# Nanobody mutations against a DUF1653 domain-containing protein

The surface covered by this nanobody was a patch of β-strands and neighbouring loops on a DUF1653 domain-containing protein from unclassified Acidobacteriota. All structures and binding effects here were computed, not measured.

Target sequence: MAVKKILLGQVWRKDNTNDTYLVTKVYNEVFSTFAMLRKTQGEEVLRVKVEKQGDLSFLRGFTYTQDEQQSF

Starting nanobody: QVQLVESGGGLVQAGGSLRLSCAASGFTGRIVIMGWYRQAPGKQRELVAAIFSSGVTFYADFVEGRFTISRGNAKNTVYLQMNSLSVEDTAVYYCATLARDRGGRSYSYWGQGTQVTVSS

Co-folded model of the target and the binder:
Amino acid sequence: MAVKKILLGQVWRKDNTNDTYLVTKVYNEVFSTFAMLRKTQGEEVLRVKVEKQGDLSFLRGFTYTQDEQQSF
Amino acid sequence: QVQLVESGGGLVQAGGSLRLSCAASGFTGRIVIMGWYRQAPGKQRELVAAIFSSGVTFYADFVEGRFTISRGNAKNTVYLQMNSLSVEDTAVYYCATLARDRGGRSYSYWGQGTQVTVSS
Repeated sequence: MAVKKILLGQVWRKDNTNDTYLVTKVYNEVFSTFAMLRKTQGEEVLRVKVEKQGDLSFLRGFTYTQDEQQSF
Repeated sequence: QVQLVESGGGLVQAGGSLRLSCAASGFTGRIVIMGWYRQAPGKQRELVAAIFSSGVTFYADFVEGRFTISRGNAKNTVYLQMNSLSVEDTAVYYCATLARDRGGRSYSYWGQGTQVTVSS
């Protein structure tokens, strides 16, 4: 799922898992934007390229958790 | 049933301080993150501060050392001490949790929000 912008504090779920990650940093390099994702349980930190889909952005291999569509 | 109860919001003069509190109850799983987000009219909700069950904290850049997130003696209570407030801090502040059930699934829960208004 794509969002308007990748922002600090967003929680994304790794596809085909129950593992969730918090966006802790978003930064630009010359030709790319990256997000740092910290696993919500444990100490894993991932560096994931921000991808574009039209005017939207997404993290390949992850699904955004929506406030209005949260699972419970 | 899950409940997040926020308190401590209000009207304060610029340069002043407020302390927000959030008590979480009704969880059958494990809370893995507690945090504070804020939303001003016409803006996207943004992270202010988060604390992991491990004790690790994260702050948004705009906090600039002015706010401190902490846990209470009961592990399901979180506080946000806000110092040196400015008009740009005016927003509804939401307590939020990420909890994990025994099946390993994670769910986000949100409080109703508490208004913080900073006057000049």

Numbering ran sequentially along each chain, with no antibody scheme. Each mutant was built on and compared with the reference, the best design up to that point.

## S108->H

Predicted affinity increased with S108->H in CDR3. Serine had only grazed target F72, whereas histidine lay against V11, T65, Q66 and F72 and hydrogen-bonded to T65. The nanobody shifted, and its Y37 gained a hydrogen bond to target Q66. The ring probably filled space left open in the starting pose. This mutant became the reference.

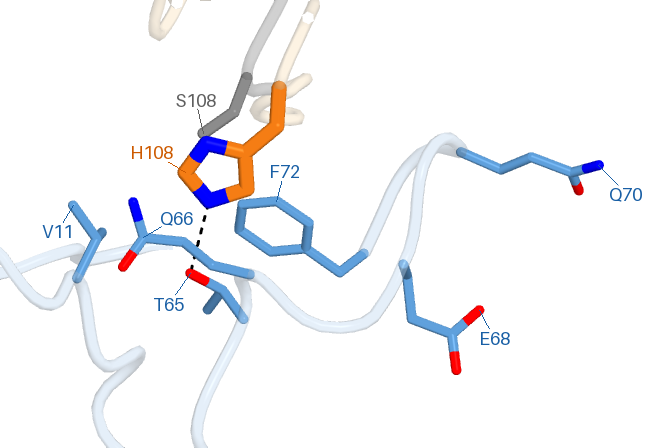
S108->H, with the old side chain gray, the new one orange and target V11, T65, Q66 and F72 blue. Dashes in these pictures mark polar contacts in a single prediction; the description keeps to bonds found in a majority of the models.

## S54->D

S54->D in CDR2 left predicted binding about the same. Serine had no consistent partner, while aspartate formed a salt bridge with target R38, which also met binder V56. The cost of desolvating the charges may have offset their attraction, and the reference stood.

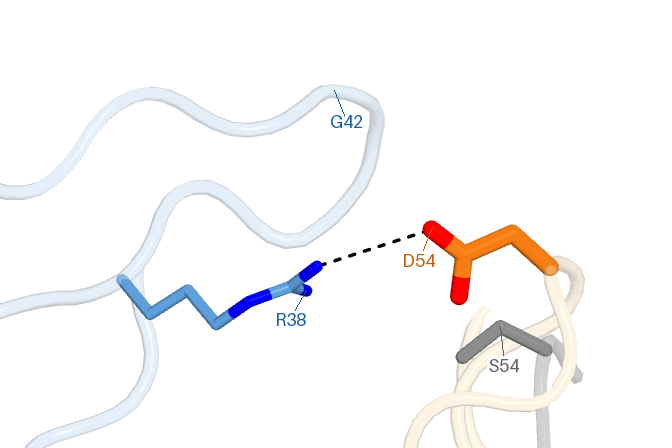
S54->D with target R38 and G42.

## S106->R

Predicted binding was weaker with S106->R in CDR3. Serine had rested on target F72, sharing a backbone hydrogen bond. Arginine instead touched target T20 and T65 and brought its charge near R13, a likely source of repulsion. Binder Y37 also lost its bond to target Q66.

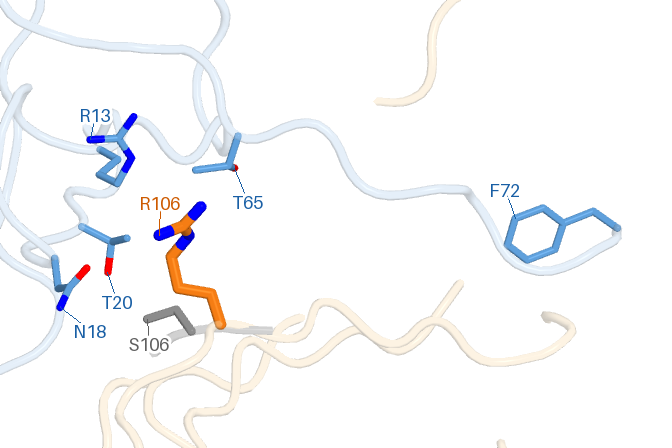
S106->R with target R13, T20, T65 and F72.

## G103->T and S106->Y

The CDR3 pair G103->T and S106->Y gave a predicted loss. Threonine lacked glycine's faint contact with target N18, and tyrosine exchanged target F72 for packing and a hydrogen bond at T20 as the pose moved. Both replacements of S106 gave up the F72 backbone bond, a plausible shared cause, although G103->T may have contributed.

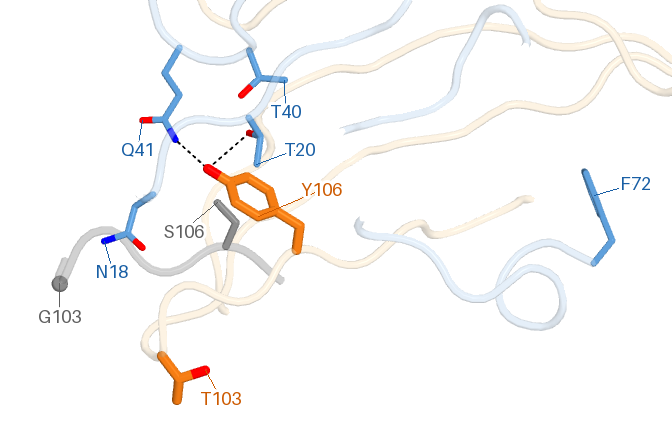
G103->T and S106->Y with target N18, T20 and F72.

## H108->D

H108->D was inferior by the score. Aspartate hydrogen-bonded to target Q66 but abandoned histidine's contacts with V11, T65 and F72, and binder Y37 lost its own Q66 bond. A short, charged side chain apparently suited this partly nonpolar spot poorly.

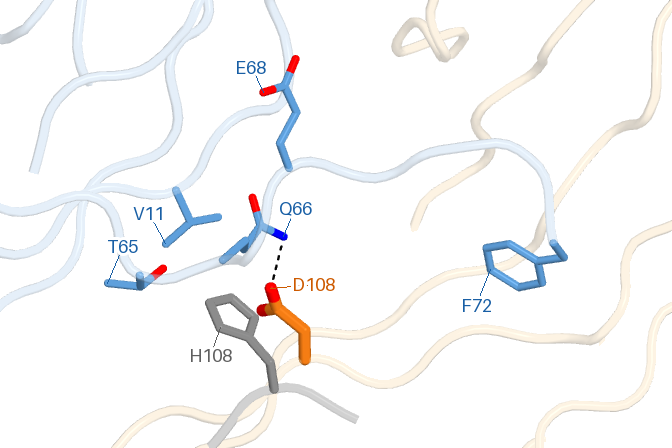
H108->D with target V11, T65, Q66 and F72.

## S54->D and F58->V

Together, S54->D and F58->V in CDR2 produced a predicted gain. Aspartate again paired with target R38, despite the nearby negative charge of E43. Phenylalanine had contacted target T24, while the smaller valine reached both T24 and L8. Since S54->D alone had been neutral, the gain probably came from valine or from the combination. Both mutations were carried forward.

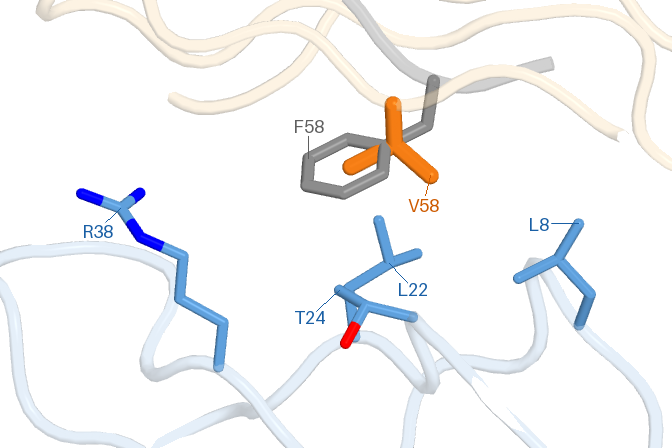
F58->V with target L8, L22, T24 and R38.

## V58->D and G104->E

Predicted affinity decreased sharply with V58->D plus G104->E in CDR3. Valine had sat against target L8 and T24, and glycine had brushed N18, but the mutant could not be placed reliably. A charge beside leucine may have been costly, though the two mutations could not be separated.

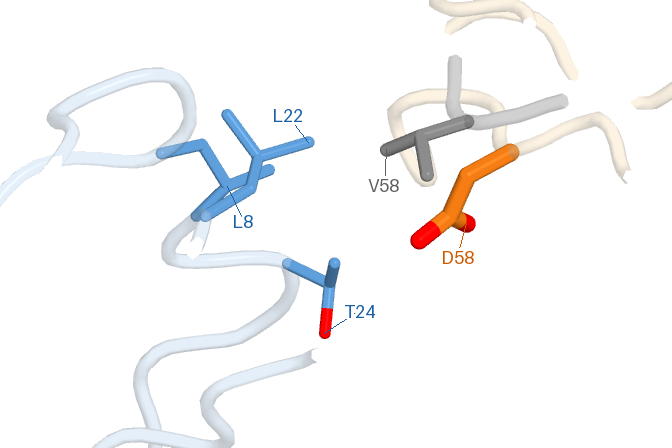
V58->D with target L8, L22 and T24.

## F52->S and Y59->M

A large predicted loss followed F52->S and Y59->M in CDR2. Phenylalanine had spanned target L22, R38 and T40; serine held only T40, adding a bond to its backbone. Position 59 skimmed target L8 either way. The nanobody moved, and its Y37 left target G9. Losing the F52 ring seemed the likelier cause, but it was not isolated here.

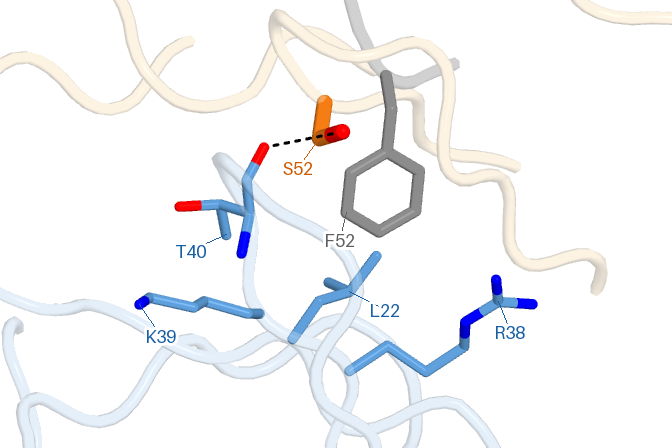
F52->S with target L22, R38, K39 and T40.

## F52->R and V58->T

With F52->R and V58->T, predicted binding was weaker. Arginine left target L22 and R38 and hydrogen-bonded to the backbone of K39 and G42, while threonine kept T24 and traded L8 for L22. Binder I33 lost its packing and D54 its salt bridge. The new polar bonds apparently did not compensate, though neither mutation could be blamed alone.

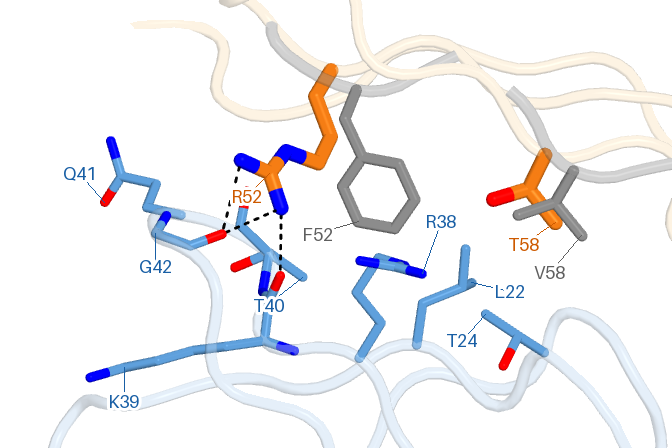
F52->R and V58->T with target L22, T24, R38, K39 and G42.

## I33->W

I33->W in CDR1 was far inferior by the score. Isoleucine had fitted against target L22 and T40, and the mutant yielded no trustworthy pose. Tryptophan was probably too bulky, but there were no new contacts to confirm that.

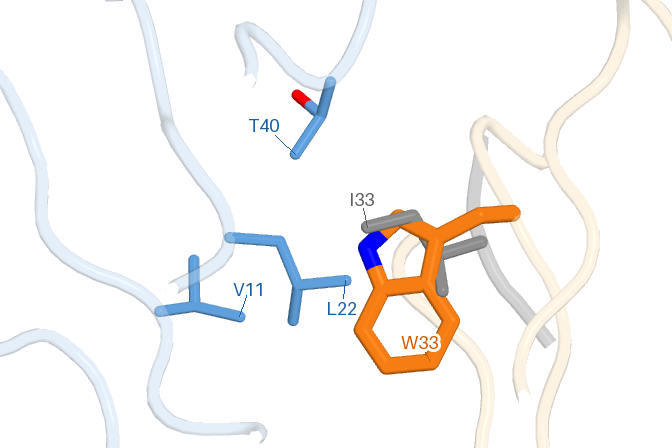
I33->W with target V11, L22 and T40.

## L98->N

L98->N in CDR3 made predicted binding much weaker. Leucine had pressed on target T40, whereas asparagine hardly reached V11, T20 or T40. Binder R100 also lost its packing on target Q41. The amide likely gave up hydrophobic contact without earning a hydrogen bond in return.

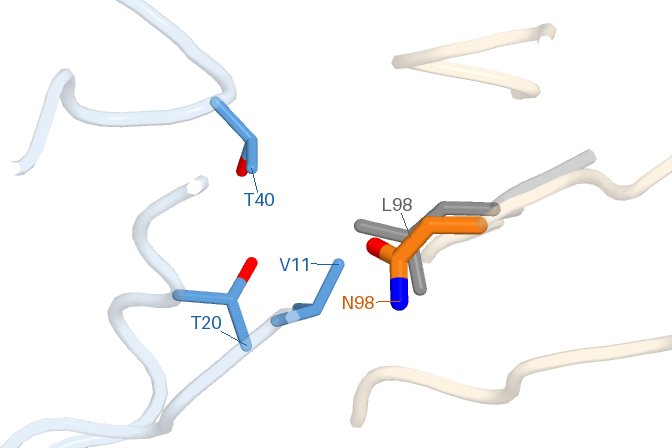
L98->N with target V11, T20 and T40.

## H108->S

Predicted affinity increased with the reversion H108->S, which became the reference. Histidine had contacted target V11, T65 and Q66. In a shifted pose, serine hydrogen-bonded to target Q66, Q69 and the F72 backbone. Binder I33 now met target F72, and binder Y37 engaged S71 and the F72 backbone.

This reversed the earlier preference, now with D54 and V58 present. The small serine may have let the target's C-terminal tail settle against the nanobody, although the contacts did not reveal why the background mattered.

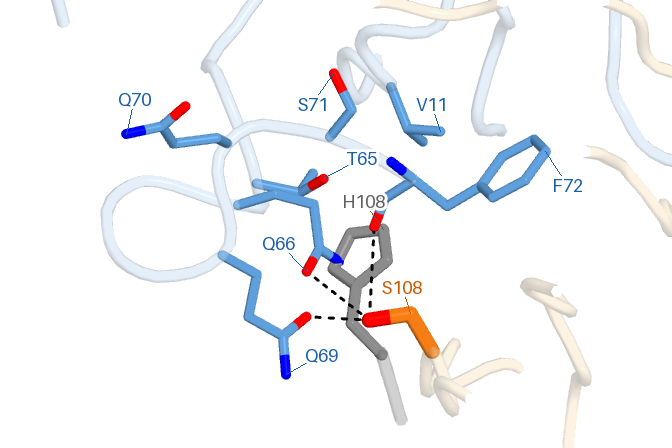
H108->S with target V11, T65, Q66, Q69 and F72.

## V58->F and R100->K

Combining V58->F with R100->K in CDR3 brought a large predicted loss. Position 58 touched target T24 either way. Lysine kept arginine's bond to the target N18 backbone but lost those to T20 and Q41, perhaps because its single amine could not bridge as widely. Binder I33 and Y37 also lost their new tail contacts. Either mutation could have been responsible.

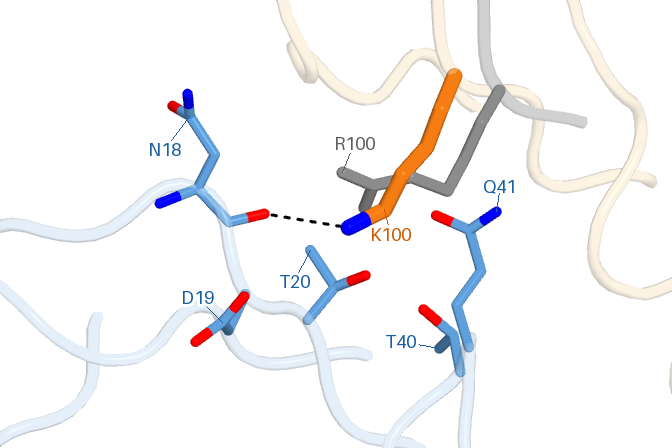
R100->K with target N18, T20 and Q41.

## F52->K

Predicted binding was far weaker with F52->K. The ring had covered target L22, T24, R38 and T40, of which lysine retained only T40 while bonding to the K39 and G42 backbone. The pose changed, and binder I33 and Y37 lost tail contacts, suggesting that the ring helped position the whole nanobody.

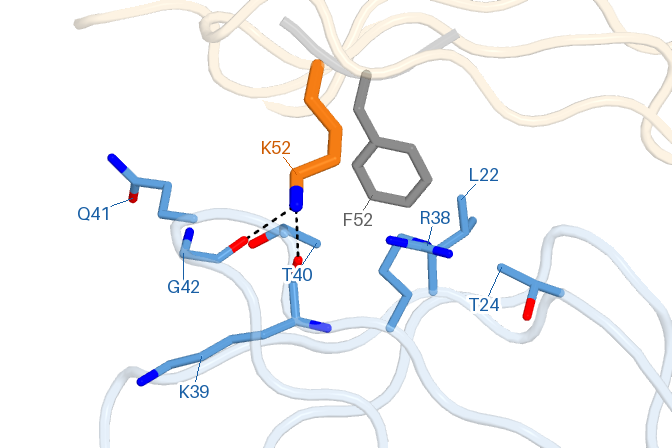
F52->K with target L22, T24, R38, T40 and G42.

## F52->R

F52->R alone decreased predicted affinity steeply. Arginine bonded to the backbone of target K39, T40 and G42, but surrendered the ring's packing on L22, T24 and R38 and sat near R38's positive charge. The same tail contacts disappeared. Lost nonpolar packing was the explanation that best fitted every replacement of F52.

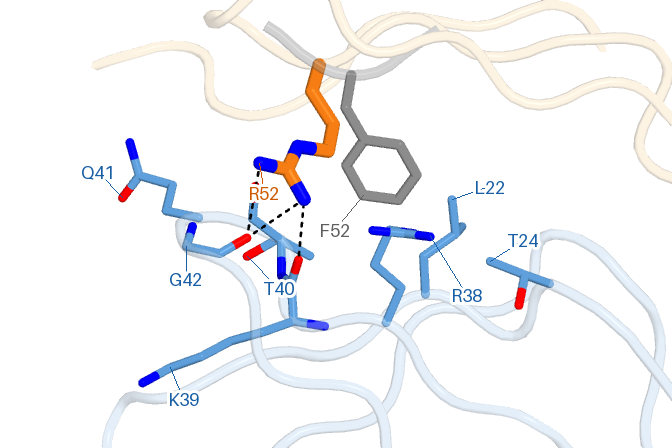
F52->R with target L22, R38, K39, T40 and G42.

## R100->H

Predicted affinity was essentially unchanged by R100->H, so the reference kept arginine. Histidine preserved the hydrogen bonds to target T20 and Q41 and swapped the N18 backbone bond for one to T40, apparently an even trade.

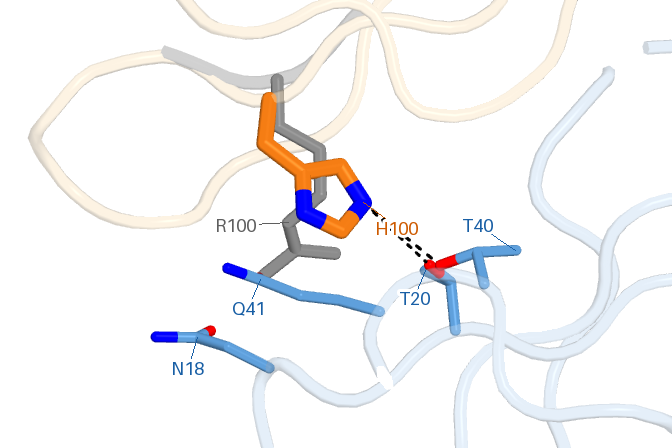
R100->H with target N18, T20, T40 and Q41.

## What the predictions favored

The best design carried S54->D and F58->V, with serine restored at 108, and was far superior to the start by the score.

Final nanobody: QVQLVESGGGLVQAGGSLRLSCAASGFTGRIVIMGWYRQAPGKQRELVAAIFSDGVTVYADFVEGRFTISRGNAKNTVYLQMNSLSVEDTAVYYCATLARDRGGRSYSYWGQGTQVTVSS

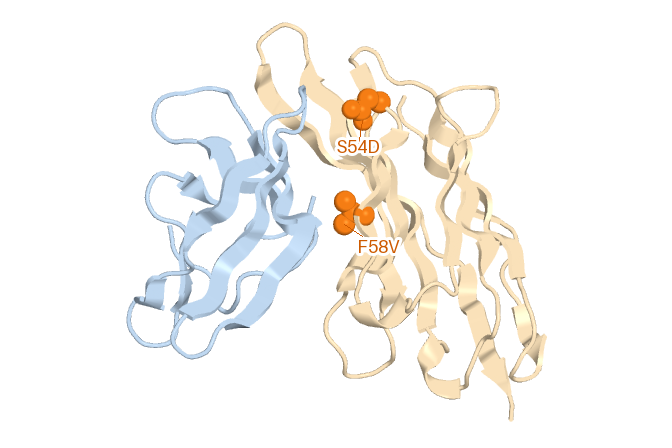
The final complex, with the target pale blue, the binder pale orange and side chains differing from the start as orange spheres.

The predictions favored a hydrophobic core on the binder: aromatic F52 over target L22, T24, R38 and T40, with medium-sized aliphatic I33 and L98 meeting T40 and F72. Beside it, they favored compact V58 in combination with D54, whose salt bridge to target R38 brought no gain alone.

At the rim, binder position 100 did equally well with arginine or histidine, both bonding to target T20 and Q41. Binder Y37 and a small S108 held the target's tail, although the preference at 108 depended on the background.

The changes to avoid, by these predictions, were polar or charged replacements for F52, asparagine at 98, tryptophan at 33, aspartate at 108, the acidic pair at 58 and 104, and probably large side chains at 106. New hydrogen bonds repeatedly failed to make up for lost nonpolar packing.